User: A methionine juts from a helix at this site on a DksA C4-type domain-containing protein from the unclassified Parcubacteria group. The binder is a nanobody, and both chains are numbered sequentially.

Target: MELSIVTEILGLLQRGQVEQALGHVSMAVSGLALAGPTRHEIAATARGRCQLGSFGTCDDCGKSISTSRLAKTNLAARFCTLCSKQK

Starting nanobody: QVQLVESGGRLVQTGGSLRLSCAASGDTFSIKNMGWFRQAPGKEREFVAAIRWSDGTTYYADSVAGRFTISRDNAKNTVALQMNSLKPEDTAIYYCAALARTSGGDNRFYWGQGTQVTVSS

Computed backbone of the complex, before any changes:
């Protein structure tokens, strides 16, 4: 997934535009060359994290997840690089 | 580049139906998906529906599921939103949106100018 799409979603959330960010997540994931069930799971997880305010934040340490890592994982990353390696 | 033009917005009564249309032009070969967002007065723009270009898979916001149907014209670069059982809370400017790849290889969101839908009680 392109870095510019991830940056746009994060910018929307930073400005408090959660509903628009949810829509951008849904459209961005629906365009992926992945199986339908996989796309559904990725979108549901990312949207849920947007609603809870945890999207882009590591579940273990609370630091930001890099935009590069969010892009490489198609928005699915829940942990920063350091915490991910400790799993 | 992709240009999107919405049409069909008008005043309708509660319980009525309306069909919106969006025509895509420009580099329409690179479209990944198209959809609809809406913005009511004093509210943020919110997702309504999307359709995946390659296989026609549809996605709906919970607030419109079962009442709205998104479709595409296979012979044209057009998407439509059939809106049934309209409520006053559906009053908004409806924006067509597309996710498309440019010639530079980057996917981007493209937006139309919007079309007004007003649902009276």
């Amino acid at each position: 997934m392109e870095l510019s799409i991830v940056t746009e979603i994060l910018g929307l959330l930073q400005r408090g535009q959660v509903e628009q960010a949810l829509g951008h997540v849904s459209m961005a994931v629906s365009g992926l060359a992945l199986a339908g069930p996989t796309r559904h799971e990725i979108a549901a997880t990312a949207r849920g994290r947007c609603q809870l305010g945890s999207f882009g934040t590591c579940d273990d340490c609370g630091k930001s997840i890099s935009t590069s890592r969010l892009a490489k994982t198609n928005l699915a990353a829940r942990f920063c690089t350091l915490c991910s390696k400790q799993k | 580049q992709v240009q999107l033009v919405e049409s069909g917005g008008r005043l309708v009564q509660t319980g009525g139906s309306l069909r919106l249309s969006c025509a895509a032009s420009g580099d329409t070969f690179s479209i990944k998906n198209m959809g609809w967002f809406r913005q009511a007065p004093g509210k943020e723009r919110e997702f309504v529906a999307a359709i995946r270009w390659s296989d026609g898979t549809t996605y709906y916001a919970d607030s419109v599921a079962g009442r709205f149907t998104i479709s595409r014209d296979n012979a044209k670069n057009t998407v439509a939103l059939q809106m049934n059982s309209l409520k006053p809370e559906d009053t908004a400017i409806y924006y067509c949106a597309a996710l498309a790849r440019t010639s530079g290889g980057d996917n981007r969101f493209y937006w139309g100018q919007g079309t007004q839908v007003t649902v009276s009680s």

Model: That is target M27, against which the nanobody's N33, F37, F47 and F109 lie. All structures and all verdicts on binding here are computed, not measured. Each mutant is compared with the reference, the best design so far.

User: Is K32G+N33S+F109I predicted to bind more strongly or more weakly?

Model: More strongly, so it becomes the reference. In CDR1, position 32 still only grazes the target, while S33 keeps the hydrogen bond to target S30 but leaves M27. In CDR3, F109 covers target I5, H24, M27 and A28, whereas I109 meets only I5. Elsewhere, binder E44 and D55 gain salt bridges to target R15 and R39. Smaller side chains may let the nanobody settle differently, but none can be credited alone.

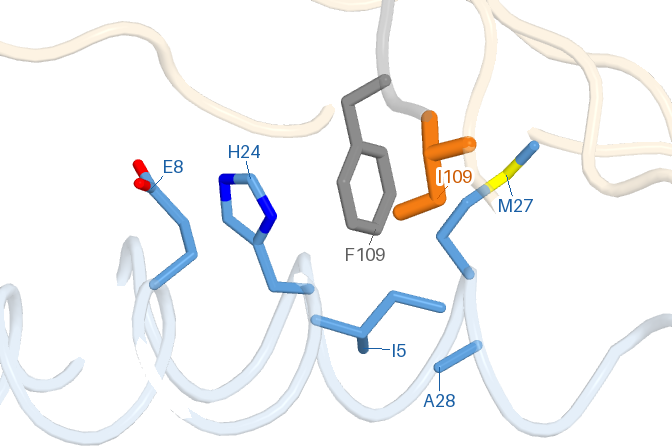
F109I near target I5, H24, M27 and A28, with the old side chain gray, the new one orange and target residues blue. Each close-up shows one of several predicted models, with close polar atoms joined by dashes; only those that persist from model to model count as bonds in the text.

User: Suppose A50H is introduced. What happens?

Model: Predicted binding weakens sharply. A50, in CDR2, just brushes target M27 and S30, and the histidine mutant has no reliable placement. The ring probably lacks room.

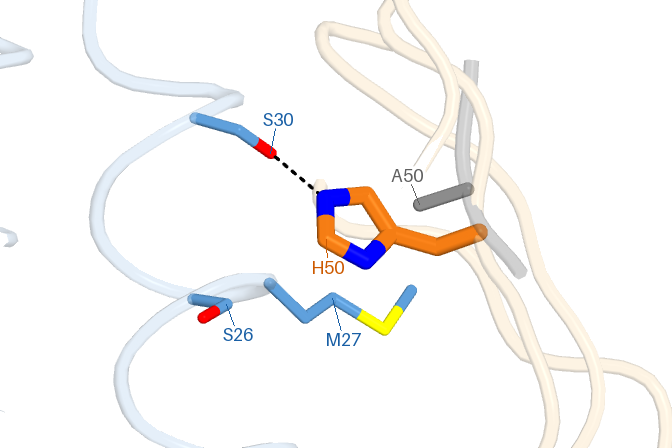
A50H beside target S26, M27 and S30.

User: Would I109L make binding worse or better?

Model: Neither, by prediction. Leucine keeps the contact with target I5 and adds M27, so either aliphatic shape seems to serve. The reference keeps I109.

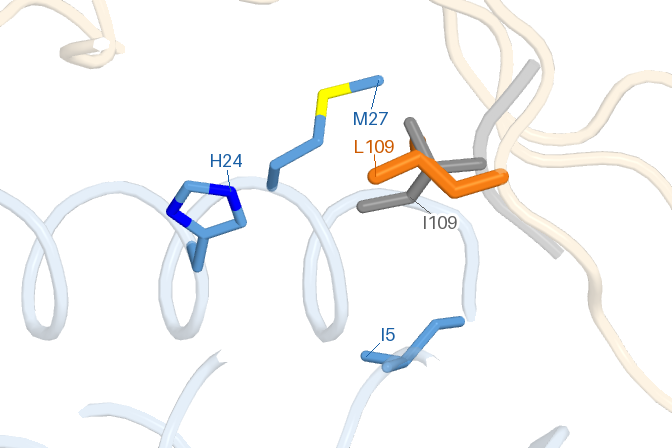
I109L with target I5, H24 and M27.

User: What verdict does G32S+L99Y+D106N get?

Model: Very unfavourable for predicted binding. In the reference's CDR3, L99 rests on target A28 and G31, and D106 on M1 and E2. The mutant cannot be placed with confidence. Tyrosine may crowd those small residues, though the other substitutions could contribute.

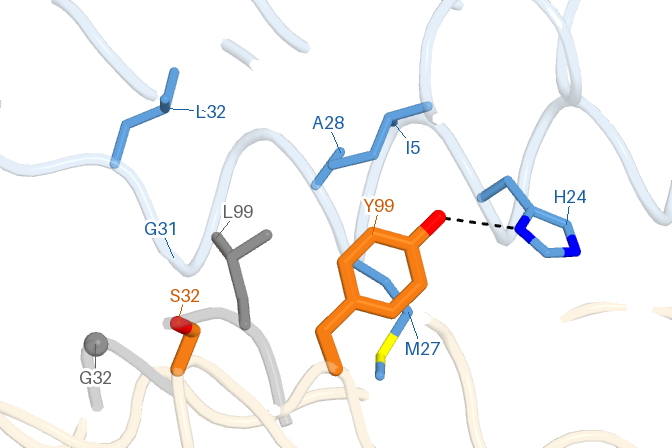
L99Y and G32S near target M27, A28, G31 and L32.

User: Is binding diminished with G32S+D106A+I109W?

Model: Yes, greatly, in the prediction. No dependable complex emerges. Tryptophan may be too large beside target I5, but the changes near target G31 and E2 confound that reading.

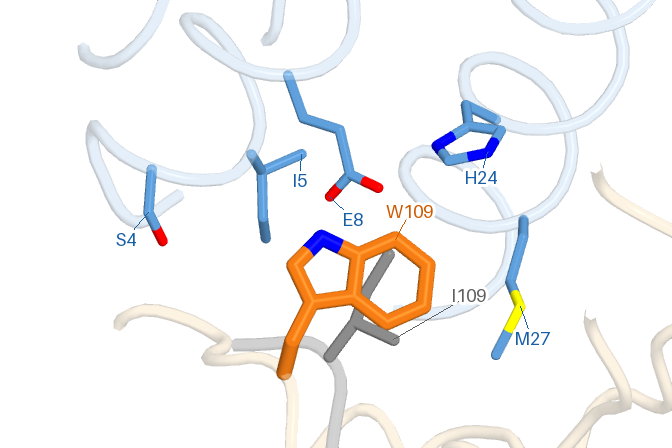
I109W among target I5, E8, H24 and M27.

User: Should I expect G32I+S33R+L99N to leave binding intact?

Model: Expect a large drop. The reference holds all three positions near target S30 or G31, and the mutant's binding mode is uncertain. Extra bulk in CDR1 could obstruct that approach, but no substitution is isolated.

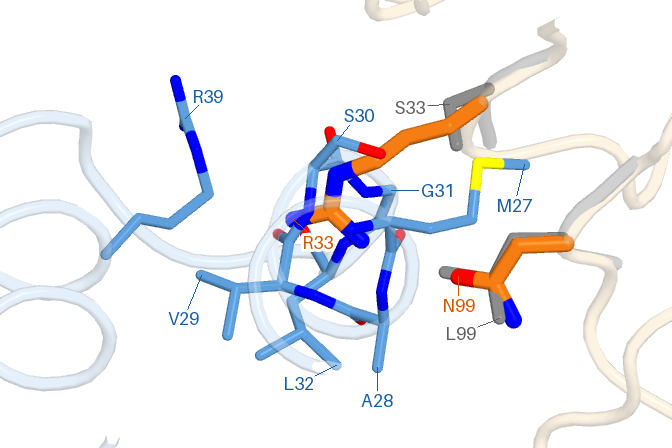
L99N and S33R, overlaid on the earlier pose, near target M27 through L32.

User: Is R52S+Y59V+D106G a stronger or weaker binder?

Model: A far weaker one, as modelled, with no trustworthy pose. In the reference's CDR2, R52 hydrogen-bonds to the backbone of target S30 and L32, and Y59 leans on S30. Shorter side chains presumably cannot reach, and glycine also removes the side chain facing target M1 and E2.

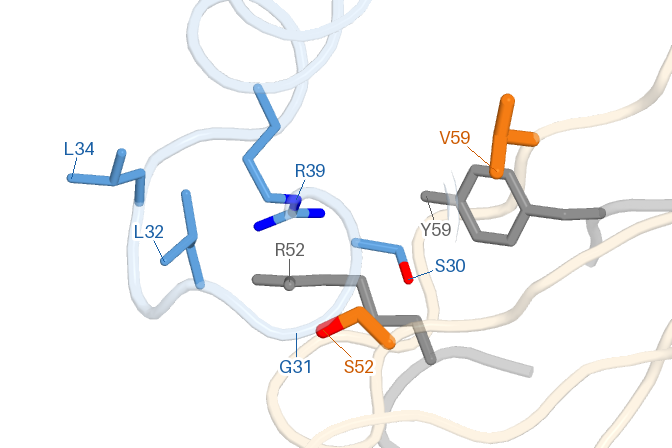
R52S and Y59V with target S30, L32 and R39.

User: What if D55E is introduced?

Model: Binding is predicted to improve, and this becomes the reference. Either acid at this CDR2 position forms a salt bridge with target R39. The contacts don't explain the gain, though glutamate's extra methylene may allow more comfortable geometry.

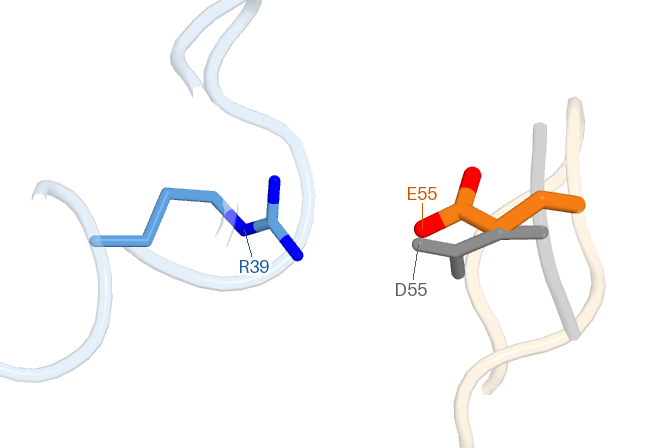
D55E opposite target R39.

User: Would Y59F+D106G+R108K be worse or better?

Model: Much worse, computationally. F59 touches target S26 instead of S30, and G106 loses hold of target M1 and E2. In CDR3, K108 still meets E2 but lacks the arginine's salt bridge. A looser grip on the target's N-terminus is plausible, though the shares are unknown.

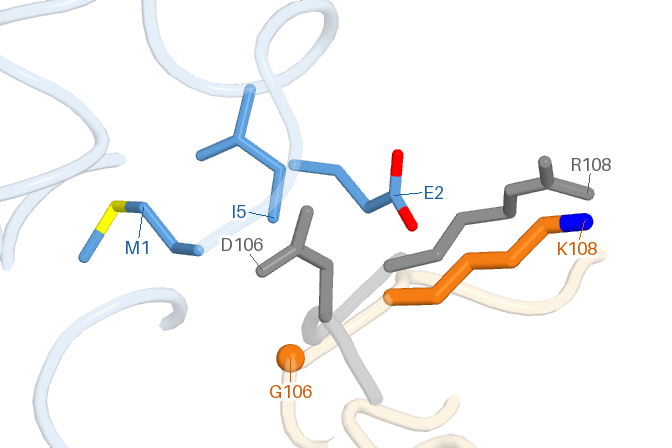
R108K and D106G near target M1, E2 and I5.

User: How would you judge G35S?

Model: Unfavourable; predicted binding goes down. Both residues at this CDR1 position only skim target M27. Binder L99 and I109 gain contact with M27, and N107 bonds to target G31, but S33 loses its hydrogen bond to the G31 backbone, and E44 and D106 slip off target Q20 and E2. Even a small addition here seems to shift the fit.

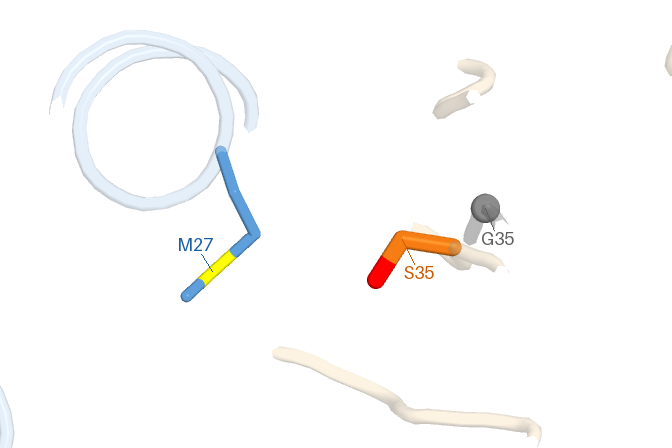
G35S next to target M27.

User: Does R52Q diminish binding?

Model: Yes, predicted binding falls steeply. Glutamine still touches target R39 but loses the hydrogen bonds to the S30 and L32 backbone. Binder S33 and D106 also let go of target G31 and E2. Arginine's long reach to backbone carbonyls apparently outweighs any repulsion from R39.

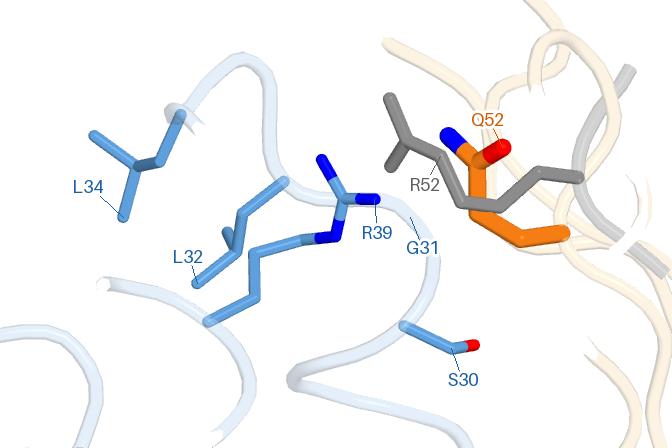
R52Q with target S30, L32 and R39.

User: Does L99N alone leave binding intact, or change it?

Model: It changes predicted binding for the better and joins the reference. Leucine only rests against target A28 and G31. Asparagine keeps the G31 contact and hydrogen-bonds to the backbone of M27 and A28, while binder N107 gains a bond to the G31 backbone. Exposed backbone seems to suit an amide, which suggests that the CDR1 substitutions account for the G32I+S33R+L99N result.

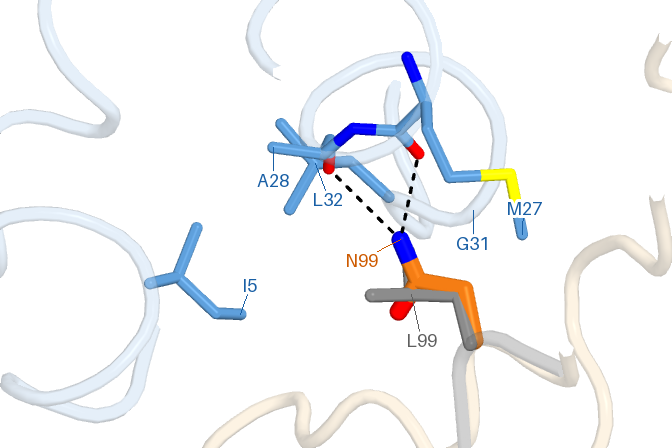
L99N beside target M27, A28 and G31.

User: Is G32R+T57G+D106R stronger or weaker?

Model: Far weaker, by prediction. R32 presses on target G31, and binder S33 loses its bond to that backbone. R106 touches target M1 and E2 as aspartate does, and position 57, in CDR2, makes no lasting contact either way. Crowding at G31 is one possibility, but the contacts don't settle it.

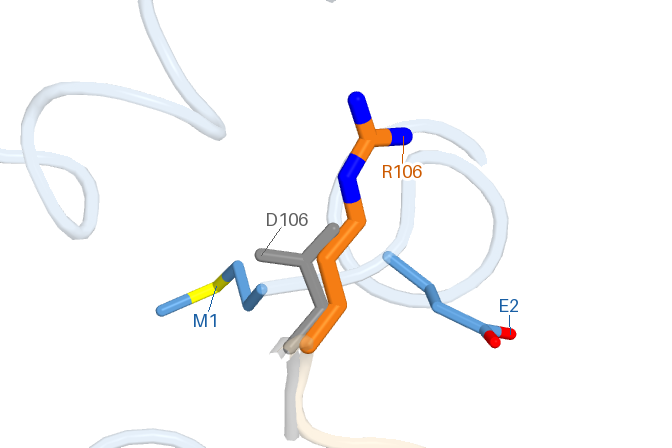
D106R near target M1 and E2.

User: Suppose we take N99Y. What follows?

Model: A large predicted loss, with no convincing docked arrangement. Tyrosine replaces the amide that bonds to the backbone of target M27 and A28, and is probably too bulky, consistent with the earlier L99Y combination.

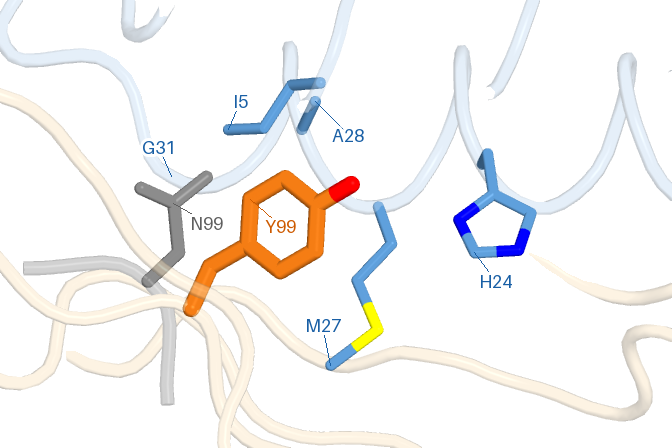
N99Y among target H24, M27, A28 and G31.

User: Would N99S be worse or better?

Model: Worse, as modelled. Serine keeps the hydrogen bond to target A28 but loses the M27 bond and G31 contact, although binder I109 now touches A28. Polarity alone seems insufficient without asparagine's reach.

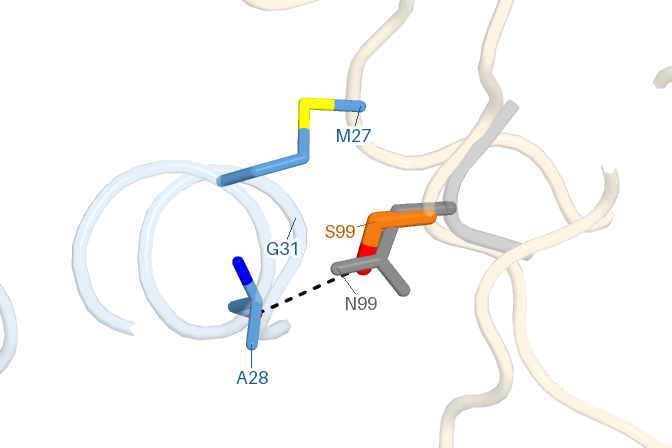
N99S with target M27, A28 and G31.

User: What is the verdict on S33K?

Model: Strongly unfavourable for predicted binding. Serine nestles against target S30, hydrogen-bonding to it and to the G31 backbone. With lysine the pose is unresolved, probably because a long chain cannot fit so close.

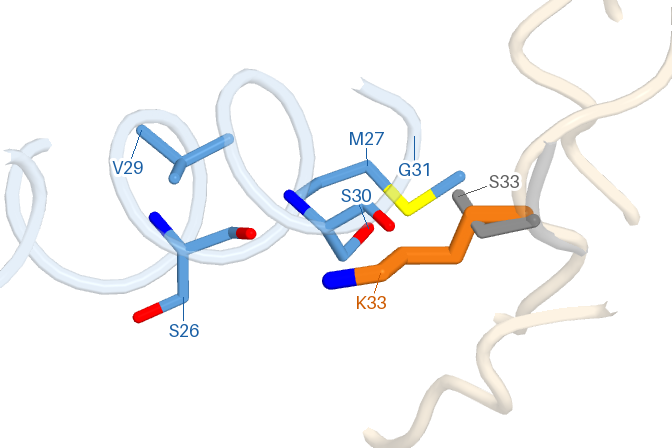
S33K, superimposed on the earlier pose, near target M27, S30 and G31.

User: Is binding diminished with S33Y+Y59H+R108H?

Model: Yes, the prediction is much poorer and offers no firm pose. The substitutions disturb both side chains lying on target S30 and the arginine paired with target E2. Bulk at 33 fits the lysine result, but any of them could matter.

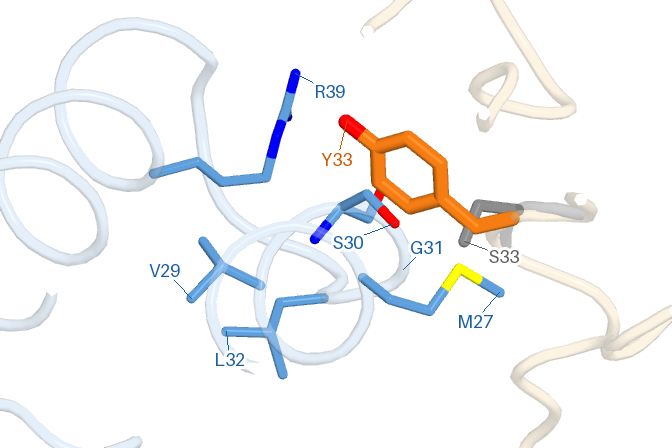
S33Y, laid over the earlier pose, near target S30, G31 and L32.

User: Which design is best overall?

Model: The one carrying K32G+N33S+D55E+L99N+F109I. It is predicted to bind far better than the start, with a confidently modelled interface.

Final nanobody: QVQLVESGGRLVQTGGSLRLSCAASGDTFSIGSMGWFRQAPGKEREFVAAIRWSEGTTYYADSVAGRFTISRDNAKNTVALQMNSLKPEDTAIYYCAANARTSGGDNRIYWGQGTQVTVSS

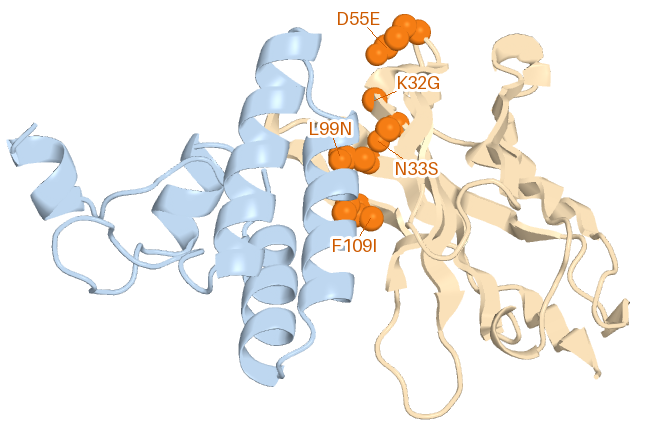
The final complex, with the target pale blue, the binder pale orange and side chains differing from the start as orange spheres.

User: What does this target want from a binder?

Model: The predictions favor well-sized hydrogen-bonding side chains along the target's backbone from M27 to L32: serine at binder position 33, asparagine at 99 and arginine at 52. Around them, they favor glutamate at 55 for target R39, and isoleucine or leucine at 109 for target I5.

Framework F37 and F47 cover target M27, and E44 pairs with target R15, though none is varied. Y59 lies on target S30, while D106, N107 and R108 hold the target's N-terminus; substitutions at 59, 106 and 108 appear only in combinations, so their individual importance is uncertain.

The predictions disfavor enlarging G35 or A50, bulk at 33 or 99, and shortening R52 or N99. Glycine at 32 is the cautious choice, since every combination replacing it fares poorly.